# Designing a nanobody against Alr4568

The target is the bacterial protein Alr4568.

Target sequence: MVQIKVYGLAEKLNPIKAELSNILHTSLIEVLQISPEKRFHRFFPLDKLDFYYPSDRTDNYLIIEIIMFEGRSVETKKQLLRDIFKKVDEKFGISVYDIEITLFEIPKQNWGIRGIPGDELNLSYKVEV

Starting nanobody, numbered sequentially along the chain: DVQLVESGGGSVQAGGSLRLSCAASGKTDSLHAMGWFRQAPGKEREGVAAGFVNSDRRYYADSVKGRFTVSLDNAENTVYLQMNSLKPEDTALYYCAAISTMITKEQILTKYEYWGQGTQVTVSS

Structure prediction before any mutation:
């Protein structure tokens, strides 16, 4: 389970939302091996007066917040970050200095999904005996 | 509001070289991409070479790959087109173009907002 939030200036972010969603989803499939149909993305286009960032960033500045279950290795998480930097730079020419990615890892019991706590998702069937 | 002024056009024999320059002024700090287009008589304007301002990535039409080089000087807000091994079919009016809206690499040779007046390049056989 992975949930993504993307923030940026409306006039920069709005024209690229569909393609950016596709790129982020491809990175999740390739690196985290999620099911292709499980796309959960939200875009937050901001007015200029609602978005503050230092002068070493440009109007292309993007904030990407990725919420996922704990359990992936450090190497997998680093590969996800590197893959997103690479793909976004390649697709849009956005400098890696304008891309900020944060991974929020959640214990399964702290994630409610389909009416149950996340740590209970696999309790219905045990096939090894 | 971005203004673009091209220079460096002229006449040259086939096999020769020219370097075009384009100086950008106005609200240049938000530019995303810059590039060069050309239009020969009786033909549609076509993208020639372009690049993203904040990236080293450069893109070329197949007809000019290996012969033309686009470069950007962010300190001078200037884009250049080095044209080598020129052919008579390169004869055209060459336009500088720029865009502030974010575009994809697939759009970089087609989608632009700001245009210069053009500079003529003529290649004789």
């Amino acid at each position: 389970m992975v949930q993504i939030k993307v923030y940026g200036l409306a006039e920069k972010l709005n024209p690229i939302k569909a393609e950016l969603s596709n790129i982020l989803h491809t990175s999740l499939i390739e690196v985290l091996q999620i099911s292709p149909e499980k796309r959960f993305h939200r875009f937050f286009p901001l007015d200029k007066l609602d978005f503050y960032y230092p002068s070493d960033r440009t109007d292309n500045y993007l904030i990407i917040e990725i919420i996922m279950f704990e359990g992936r290795s450090v190497e997998t998480k680093k590969q996800l970050l590197r893959d997103i930097f690479k793909k976004v730079d390649e697709k849009f020419g956005i400098s890696v200095y304008d891309i900020e990615i944060t991974l929020f890892e959640i214990p399964k019991q702290n994630w409610g999904i389909r009416g149950i706590p996340g740590d209970e998702l696999n309790l219905s069937y045990k096939v090894e005996v | 509001d971005v203004q673009l002024v091209e220079s460096g056009g002229g006449s040259v024999q086939a096999g020769g070289s020219l370097r075009l320059s384009c100086a950008a002024s106005g609200k240049t700090d938000s530019l995303h991409a810059m590039g060069w287009f050309r239009q020969a008589p009786g033909k549609e304007r076509e993208g020639v070479a372009a690049g993203f301002v904040n990236s080293d990535r450069r893109y070329y039409a197949d007809s000019v790959k290996g012969r033309f080089t686009v470069s950007l000087d962010n300190a001078e807000n200037t884009v250049y087109l080095q044209m080598n091994s020129l052919k008579p079919e390169d004869t055209a009016l060459y336009y500088c173009a720029a865009i502030s809206t974010m575009i994809t690499k697939e759009q970089i040779l087609t989608k632009y907002e700001y245009w210069g007046q053009g500079t003529q390049v003529t290649v004789s056989s």

All structures and binding outcomes here are computed predictions, not measurements.

## Trial 1: p.Met102Leu

Met102, in the binder's CDR3, rests against target residues Lys12, Ile16, Asn60 and Ile94. Leucine in its place is predicted to improve binding, and this design becomes the current lead. Leu102 keeps the same four partners, so the contacts alone do not explain the gain. Plausibly a branched, less flexible side chain fits between the two isoleucines while giving up less freedom of movement.

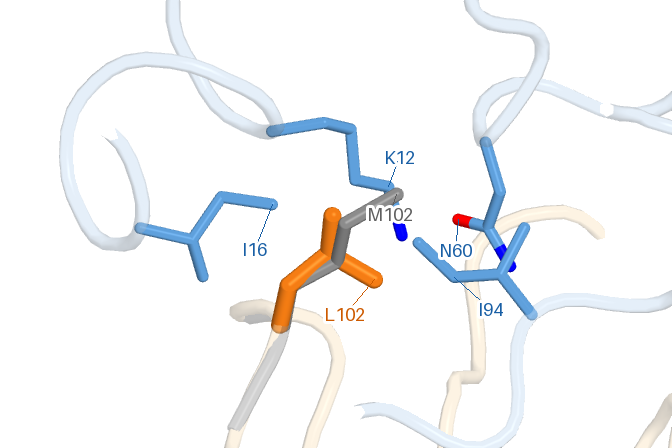
The p.Met102Leu site, with the old side chain in gray, the new one in orange, and target Lys12, Ile16, Asn60 and Ile94 in blue. In every panel, a dashed line is a polar contact in that particular model; the text goes by what most predictions agree on, which may be fewer bonds.

## Trial 2: p.Ser30Trp/p.Thr104Asn

In the current lead, CDR1 Ser30 makes a backbone hydrogen bond to target Lys12 and another hydrogen bond to Asp59, while CDR3 Thr104 lies against target Lys91 and Phe92. The pair of replacements is predicted to impair binding severely. Trp30 keeps the backbone bond and leans on target Lys12, Lys48 and Asp59, but no longer hydrogen-bonds to the aspartate. Asn104 retains its neighbors and adds a hydrogen bond to target Glu19. Burying charged groups under an indole may be costly, though either replacement could be responsible.

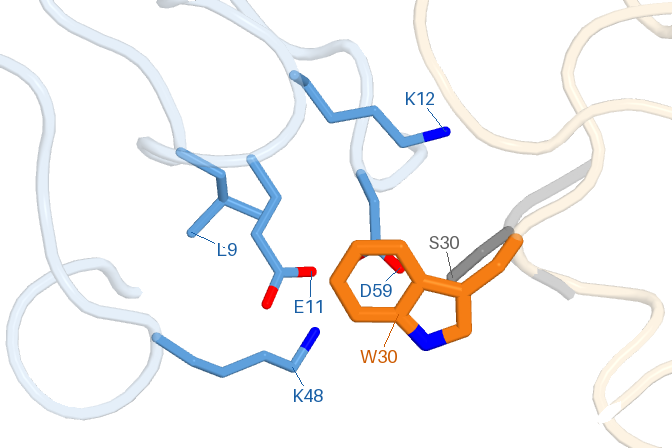
Close-up of p.Ser30Trp with target Lys12, Lys48 and Asp59.

## Trial 3: p.Ile103Leu/p.Glu106Phe

Both positions are in CDR3. Ile103 only grazes target Lys91 and Phe92, whereas Glu106 lies against Lys91 and forms a salt bridge with it. Together the replacements are predicted to impair binding greatly. The variant has no reliable placement on the target, so there are no new contacts to read. Losing the charge pair is the more obvious suspect, but leucine could also disturb the loop.

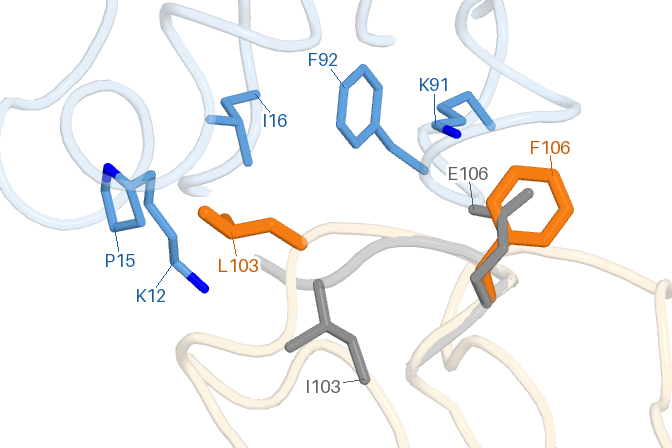
The p.Ile103Leu/p.Glu106Phe variant superposed on the earlier design's pose, near target Pro15, Ile16, Lys91 and Phe92.

## Trial 4: p.Phe52Asn/p.Thr101Trp

CDR2 Phe52 covers target Phe92 and Gly93, where a helix gives way to a loop, and CDR3 Thr101 touches target Pro15. This combination is predicted to impair binding heavily, leaving the binding mode uncertain. Asparagine removes an aromatic surface and tryptophan adds considerable bulk beside the proline; the two effects cannot be separated here.

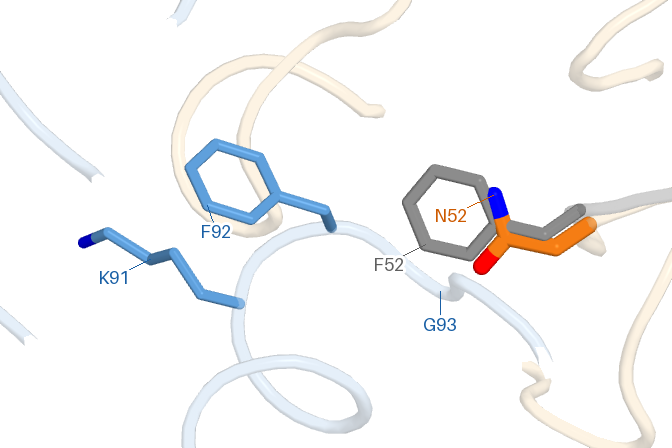
Close-up of p.Phe52Asn with target Lys91, Phe92 and Gly93.

## Trial 5: p.Ser55Thr/p.Arg57His

In CDR2, Ser55 touches target Gly93, while Arg57 forms a salt bridge with target Asp89 and lies along Glu90. The double replacement is predicted to improve binding, so it joins Leu102 in the current lead. Thr55 now reaches target Ser95 as well as Gly93. His57 sits against Asp89 and hydrogen-bonds to it, giving up the salt bridge and the Glu90 contact. Threonine's extra methyl may fill a small gap, although this trial alone cannot assign the credit.

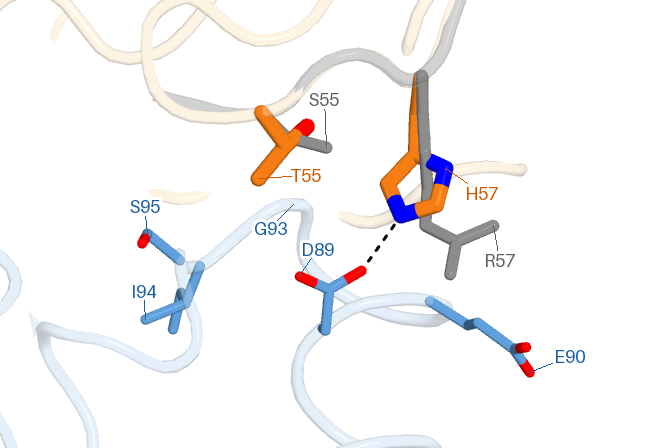
Close-up of p.Ser55Thr/p.Arg57His with target Asp89, Glu90, Gly93 and Ser95.

## Trial 6: p.Thr55Ser

Binder Thr55, which touches target Gly93 and Ser95, reverts to serine while His57 stays. The reversion is predicted to impair binding, and threonine is retained. Ser55 keeps Gly93 but loses Ser95. Since both residues carry a hydroxyl, the methyl probably makes the difference, by extending the contact or steadying the CDR2 loop.

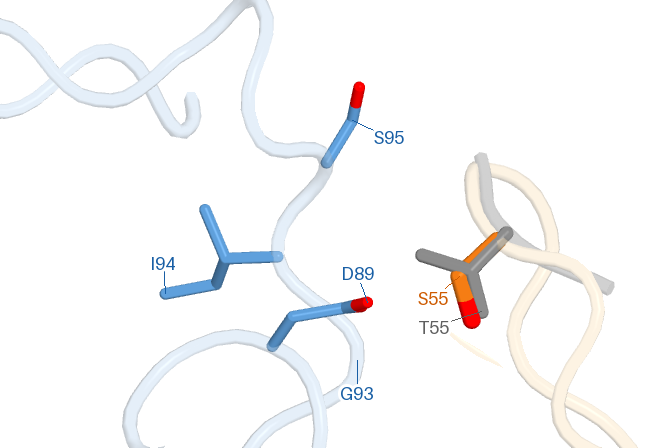
Close-up of p.Thr55Ser with target Gly93, Ile94 and Ser95.

## Trial 7: p.Ser100Ile

CDR3 Ser100 meets target Lys12 through a backbone hydrogen bond. With isoleucine, predicted binding is essentially unchanged, and the current lead keeps serine. Ile100 makes the same bond and gains nothing else. A main-chain interaction can survive a very different side chain, which probably explains the tolerance.

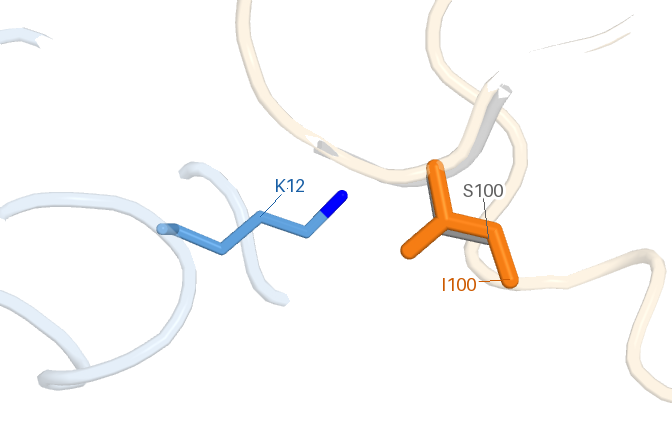
Close-up of p.Ser100Ile with target Lys12.

## Trial 8: p.Phe52Ala

This replacement trims the binder's Phe52, which lies over target Phe92 and Gly93, to a methyl group. By itself it is predicted to impair binding drastically, and no dependable docked arrangement remains. Glycine leaves the target backbone exposed to a flat ring, and the neighboring phenylalanine adds nonpolar surface. Alanine is presumably too small to cover this patch.

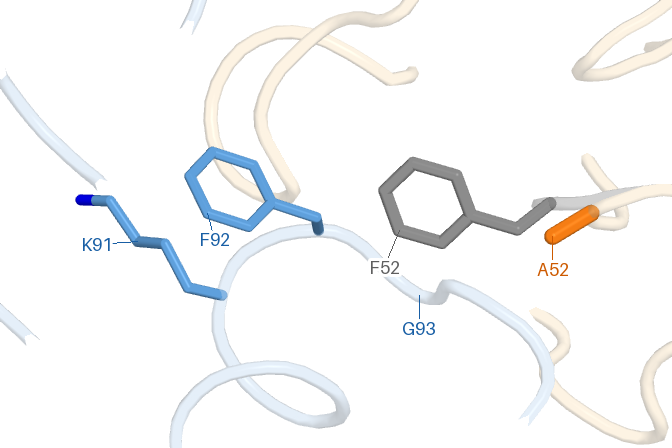
Close-up of p.Phe52Ala with target Lys91, Phe92 and Gly93.

## Trial 9: p.Ser30Asp/p.Leu102Val

Binder Ser30 hydrogen-bonds to target Lys12 and Asp59, and Leu102 sits among target Lys12, Ile16, Asn60 and Ile94. Changing both is predicted to impair binding sharply. Asp30 keeps the backbone bond to Lys12 but loses the bond to Asp59, whose negative charge it shares. The shorter Val102 trades Asn60 for target Phe92 while keeping the other three partners. A poor electrostatic match and an underfilled site could both contribute.

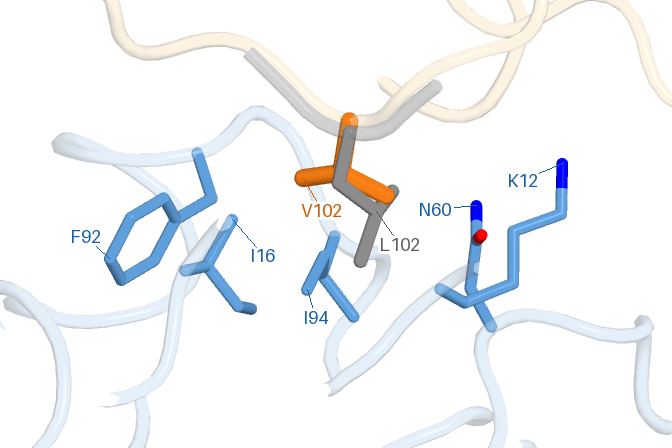
Close-up of p.Leu102Val with target Lys12, Ile16, Asn60, Phe92 and Ile94.

## Trial 10: p.His57Arg

Binder His57, which rests on target Asp89 and hydrogen-bonds to it, returns to arginine while Thr55 stays. Binding is predicted to remain about the same, and histidine stays in the current lead. Arg57 restores the salt bridge to Asp89 and the contact with target Glu90. Either way of engaging the aspartate seems adequate. Taken with trial 6, this points to Thr55 as the main source of the gain in trial 5.

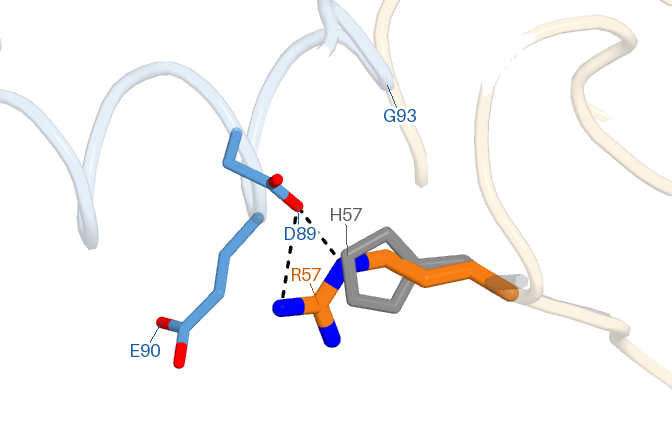
Close-up of p.His57Arg with target Asp89, Glu90 and Gly93.

## Trial 11: p.Leu102Gln

Here the binder's Leu102, nestled against target Lys12, Ile16, Asn60 and Ile94, becomes a polar residue of similar size. Glutamine is predicted to impair binding by a wide margin. It still touches Lys12 and both isoleucines, and now hydrogen-bonds to Asn60. Elsewhere, binder His57 picks up target Glu90, while binder Ser30 loses its bond to target Asp59. The new hydrogen bond probably cannot repay the cost of stripping water from an amide in such nonpolar surroundings.

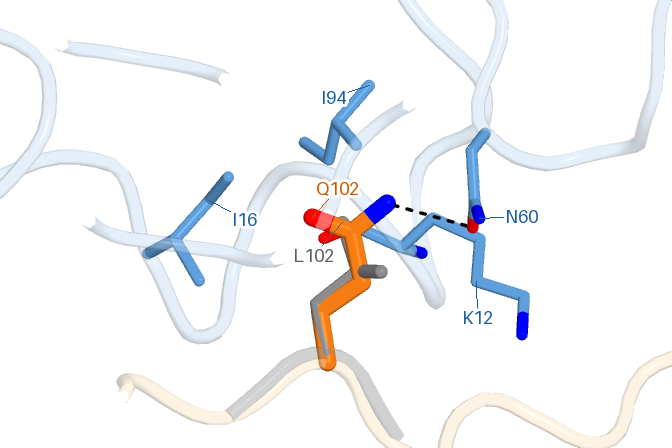
Close-up of p.Leu102Gln with target Lys12, Ile16, Asn60 and Ile94.

## Trial 12: p.Ser30Lys/p.Glu106Gln

Binder Ser30 hydrogen-bonds to target Lys12 and Asp59, and Glu106 pairs with the charge of target Lys91. These two replacements are predicted to impair binding substantially. Lys30 keeps the backbone bond and forms a salt bridge with Asp59, but brings its positive charge close to target Lys48. Gln106 lies against Lys91 with a neutral hydrogen bond in place of the salt bridge. Repulsion at one site, weaker attraction at the other, or both may outweigh the new ion pair.

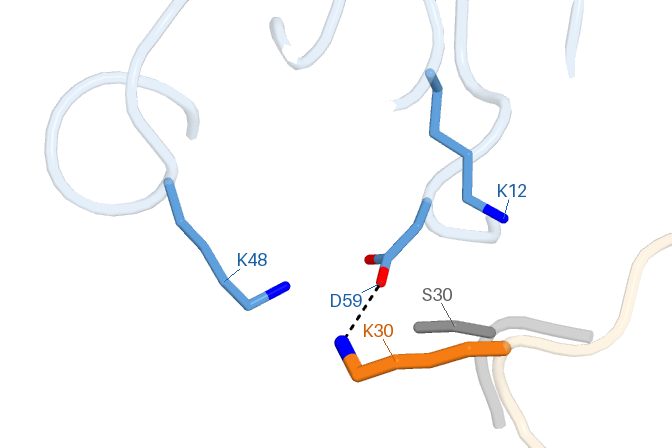
Close-up of p.Ser30Lys with target Lys12, Lys48 and Asp59.

## Trial 13: p.Leu102Lys/p.Ile103Asn

Of these CDR3 neighbors, Leu102 contacts target Lys12, Ile16, Asn60 and Ile94, while Ile103 merely brushes target Lys91 and Phe92. Replacing both is predicted to impair binding profoundly, and the nanobody cannot be positioned with any certainty. Lysine would put a charge between two isoleucines and beside the target's own Lys12. That fits the result with glutamine, though Asn103 may add a cost of its own.

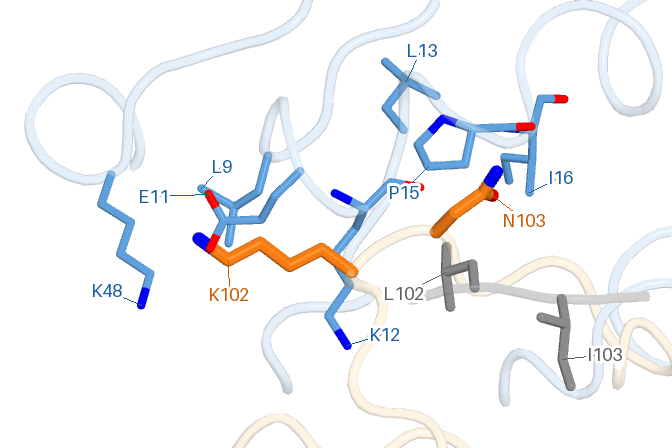
The p.Leu102Lys/p.Ile103Asn variant superposed on the earlier design's pose, near target Lys12, Leu13, Pro15 and Ile16.

## Trial 14: p.His32Ile

CDR1 His32 hydrogen-bonds to the backbone of target Phe92. Isoleucine alone is predicted to impair binding severely, with no trustworthy model of the complex. Its side chain cannot hydrogen-bond, so it would leave that backbone group without its partner. The histidine probably helps fix the nanobody against the end of the helix, although its flat shape may matter too.

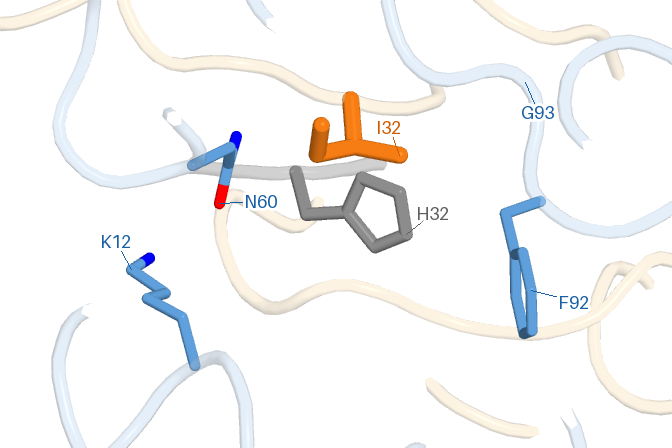
Close-up of p.His32Ile with target Lys12, Asn60, Phe92 and Gly93.

## Trial 15: p.Asn54Tyr/p.Leu102Asn

CDR2 Asn54 makes only glancing contact with target Thr58, Asn60 and Ser95, and CDR3 Leu102 occupies its site among target Lys12, Ile16, Asn60 and Ile94. The pair is predicted to impair binding greatly, and no convincing orientation emerges. Asparagine has roughly leucine's shape but is polar, so it probably suffers as glutamine does. Tyr54 might also crowd the nearby target loops, but it is not tested separately.

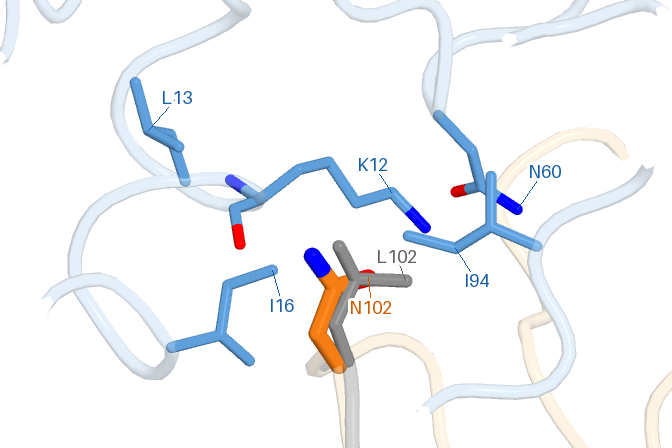
The p.Leu102Asn site with target Lys12, Ile16, Asn60 and Ile94, shown with the variant superposed on the earlier design's pose.

## Trial 16: p.Lys27Asp

CDR1 Lys27 sits close to the like charge of target Lys48. Reversing the binder's charge is predicted to make little difference to binding, so lysine remains. Asp27 removes the apparent repulsion but forms no persistent contact with the target. These charges are probably exposed enough for water to screen them.

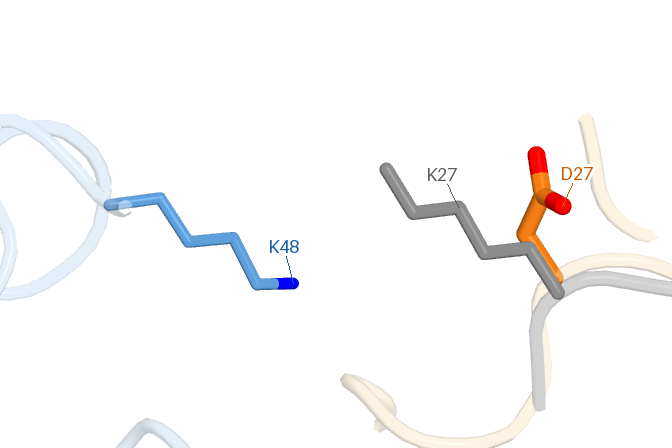
Close-up of p.Lys27Asp with target Lys48.

## Trial 17: p.Phe52Asn/p.Thr101Gln

Binder Phe52 spans target Phe92 and Gly93, and Thr101 rests on target Pro15. This pairing is predicted to impair binding, though less than the other variants at position 52. Asn52 holds Gly93 but loses Phe92, while Gln101 still touches Pro15. The lost aromatic contact is a likely cost, and asparagine may preserve some coverage that alanine cannot. The milder result also suggests that Trp101 added to the damage in trial 4, although that trial starts from an earlier design.

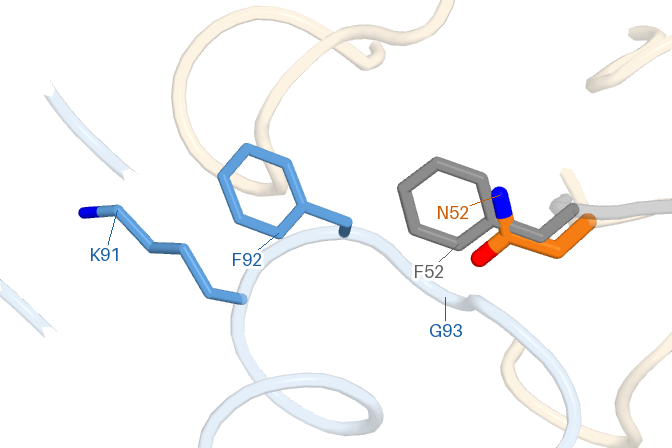
Close-up of p.Phe52Asn with target Lys91, Phe92 and Gly93.

## Trial 18: p.Thr55Val/p.Lys105Gly

CDR2 Thr55 touches target Gly93 and Ser95. CDR3 Lys105 lies against target Lys91, and their backbones share a hydrogen bond. The two replacements together are predicted to impair binding strongly, leaving the complex poorly defined. Valine keeps threonine's shape but lacks its hydroxyl. Glycine can still make a backbone bond, but it removes the side chain and may loosen the loop. Either change could account for the loss.

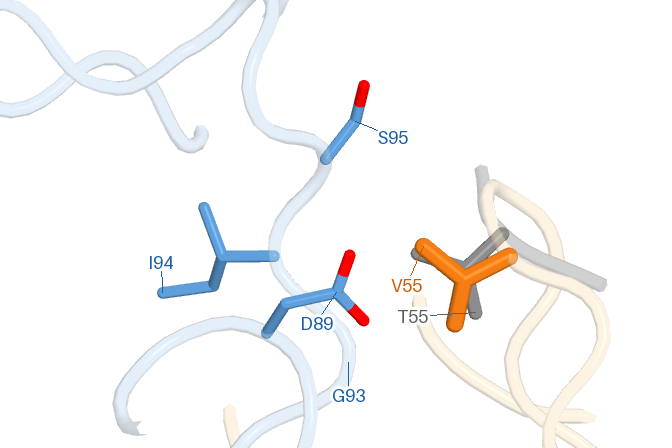
Close-up of p.Thr55Val with target Gly93, Ile94 and Ser95.

## The final design

The best design is the lead from trial 5, carrying p.Ser55Thr/p.Arg57His/p.Met102Leu. It is predicted to bind better than the starting nanobody, and its interface is modelled with confidence.

Final sequence: DVQLVESGGGSVQAGGSLRLSCAASGKTDSLHAMGWFRQAPGKEREGVAAGFVNTDHRYYADSVKGRFTVSLDNAENTVYLQMNSLKPEDTALYYCAAISTLITKEQILTKYEYWGQGTQVTVSS

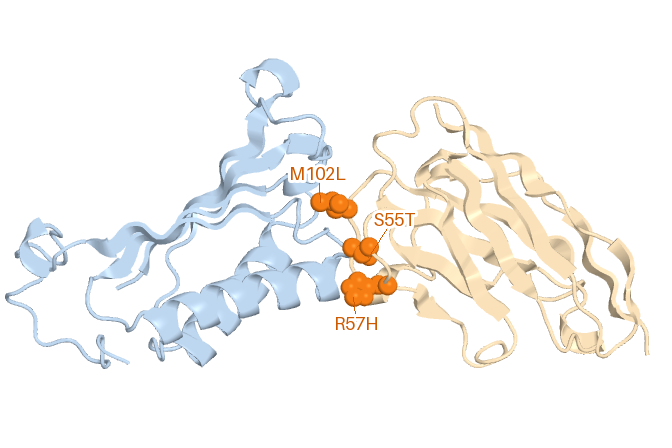
The final complex, with the target in pale blue, the binder in pale orange, and side chains that differ from the start as orange spheres.

## What this target wants from a binder

The predictions favor a binder that engages two neighboring regions. At the site formed by target Lys12, Ile16, Asn60 and Ile94, binder position 102 does best with a medium-sized nonpolar side chain, leucine ahead of methionine. Along the target's helix end and following loop, from Asp89 to Ser95, they favor an aromatic Phe52 over Phe92 and Gly93, a hydrogen-bonding His32 at the Phe92 backbone, and Thr55 reaching Ser95. Histidine and arginine at position 57 serve about equally well against target Asp89.

With less certainty, because these positions change only in pairs, the predictions favor a small, neutral Ser30 beside target Asp59, a compact Thr101 at Pro15, and keeping Thr104, Lys105 and the acidic Glu106 around target Lys91. Binder positions 27 and 100 tolerate the one replacement tried at each, without gain.

The clearest things to avoid are a polar side chain at binder position 102, shrinking Phe52 or Thr55, and removing the hydrogen-bonding ring of His32. An added hydrogen bond or salt bridge is no guarantee of better predicted binding; both gains here come with small adjustments to side chains already touching the target.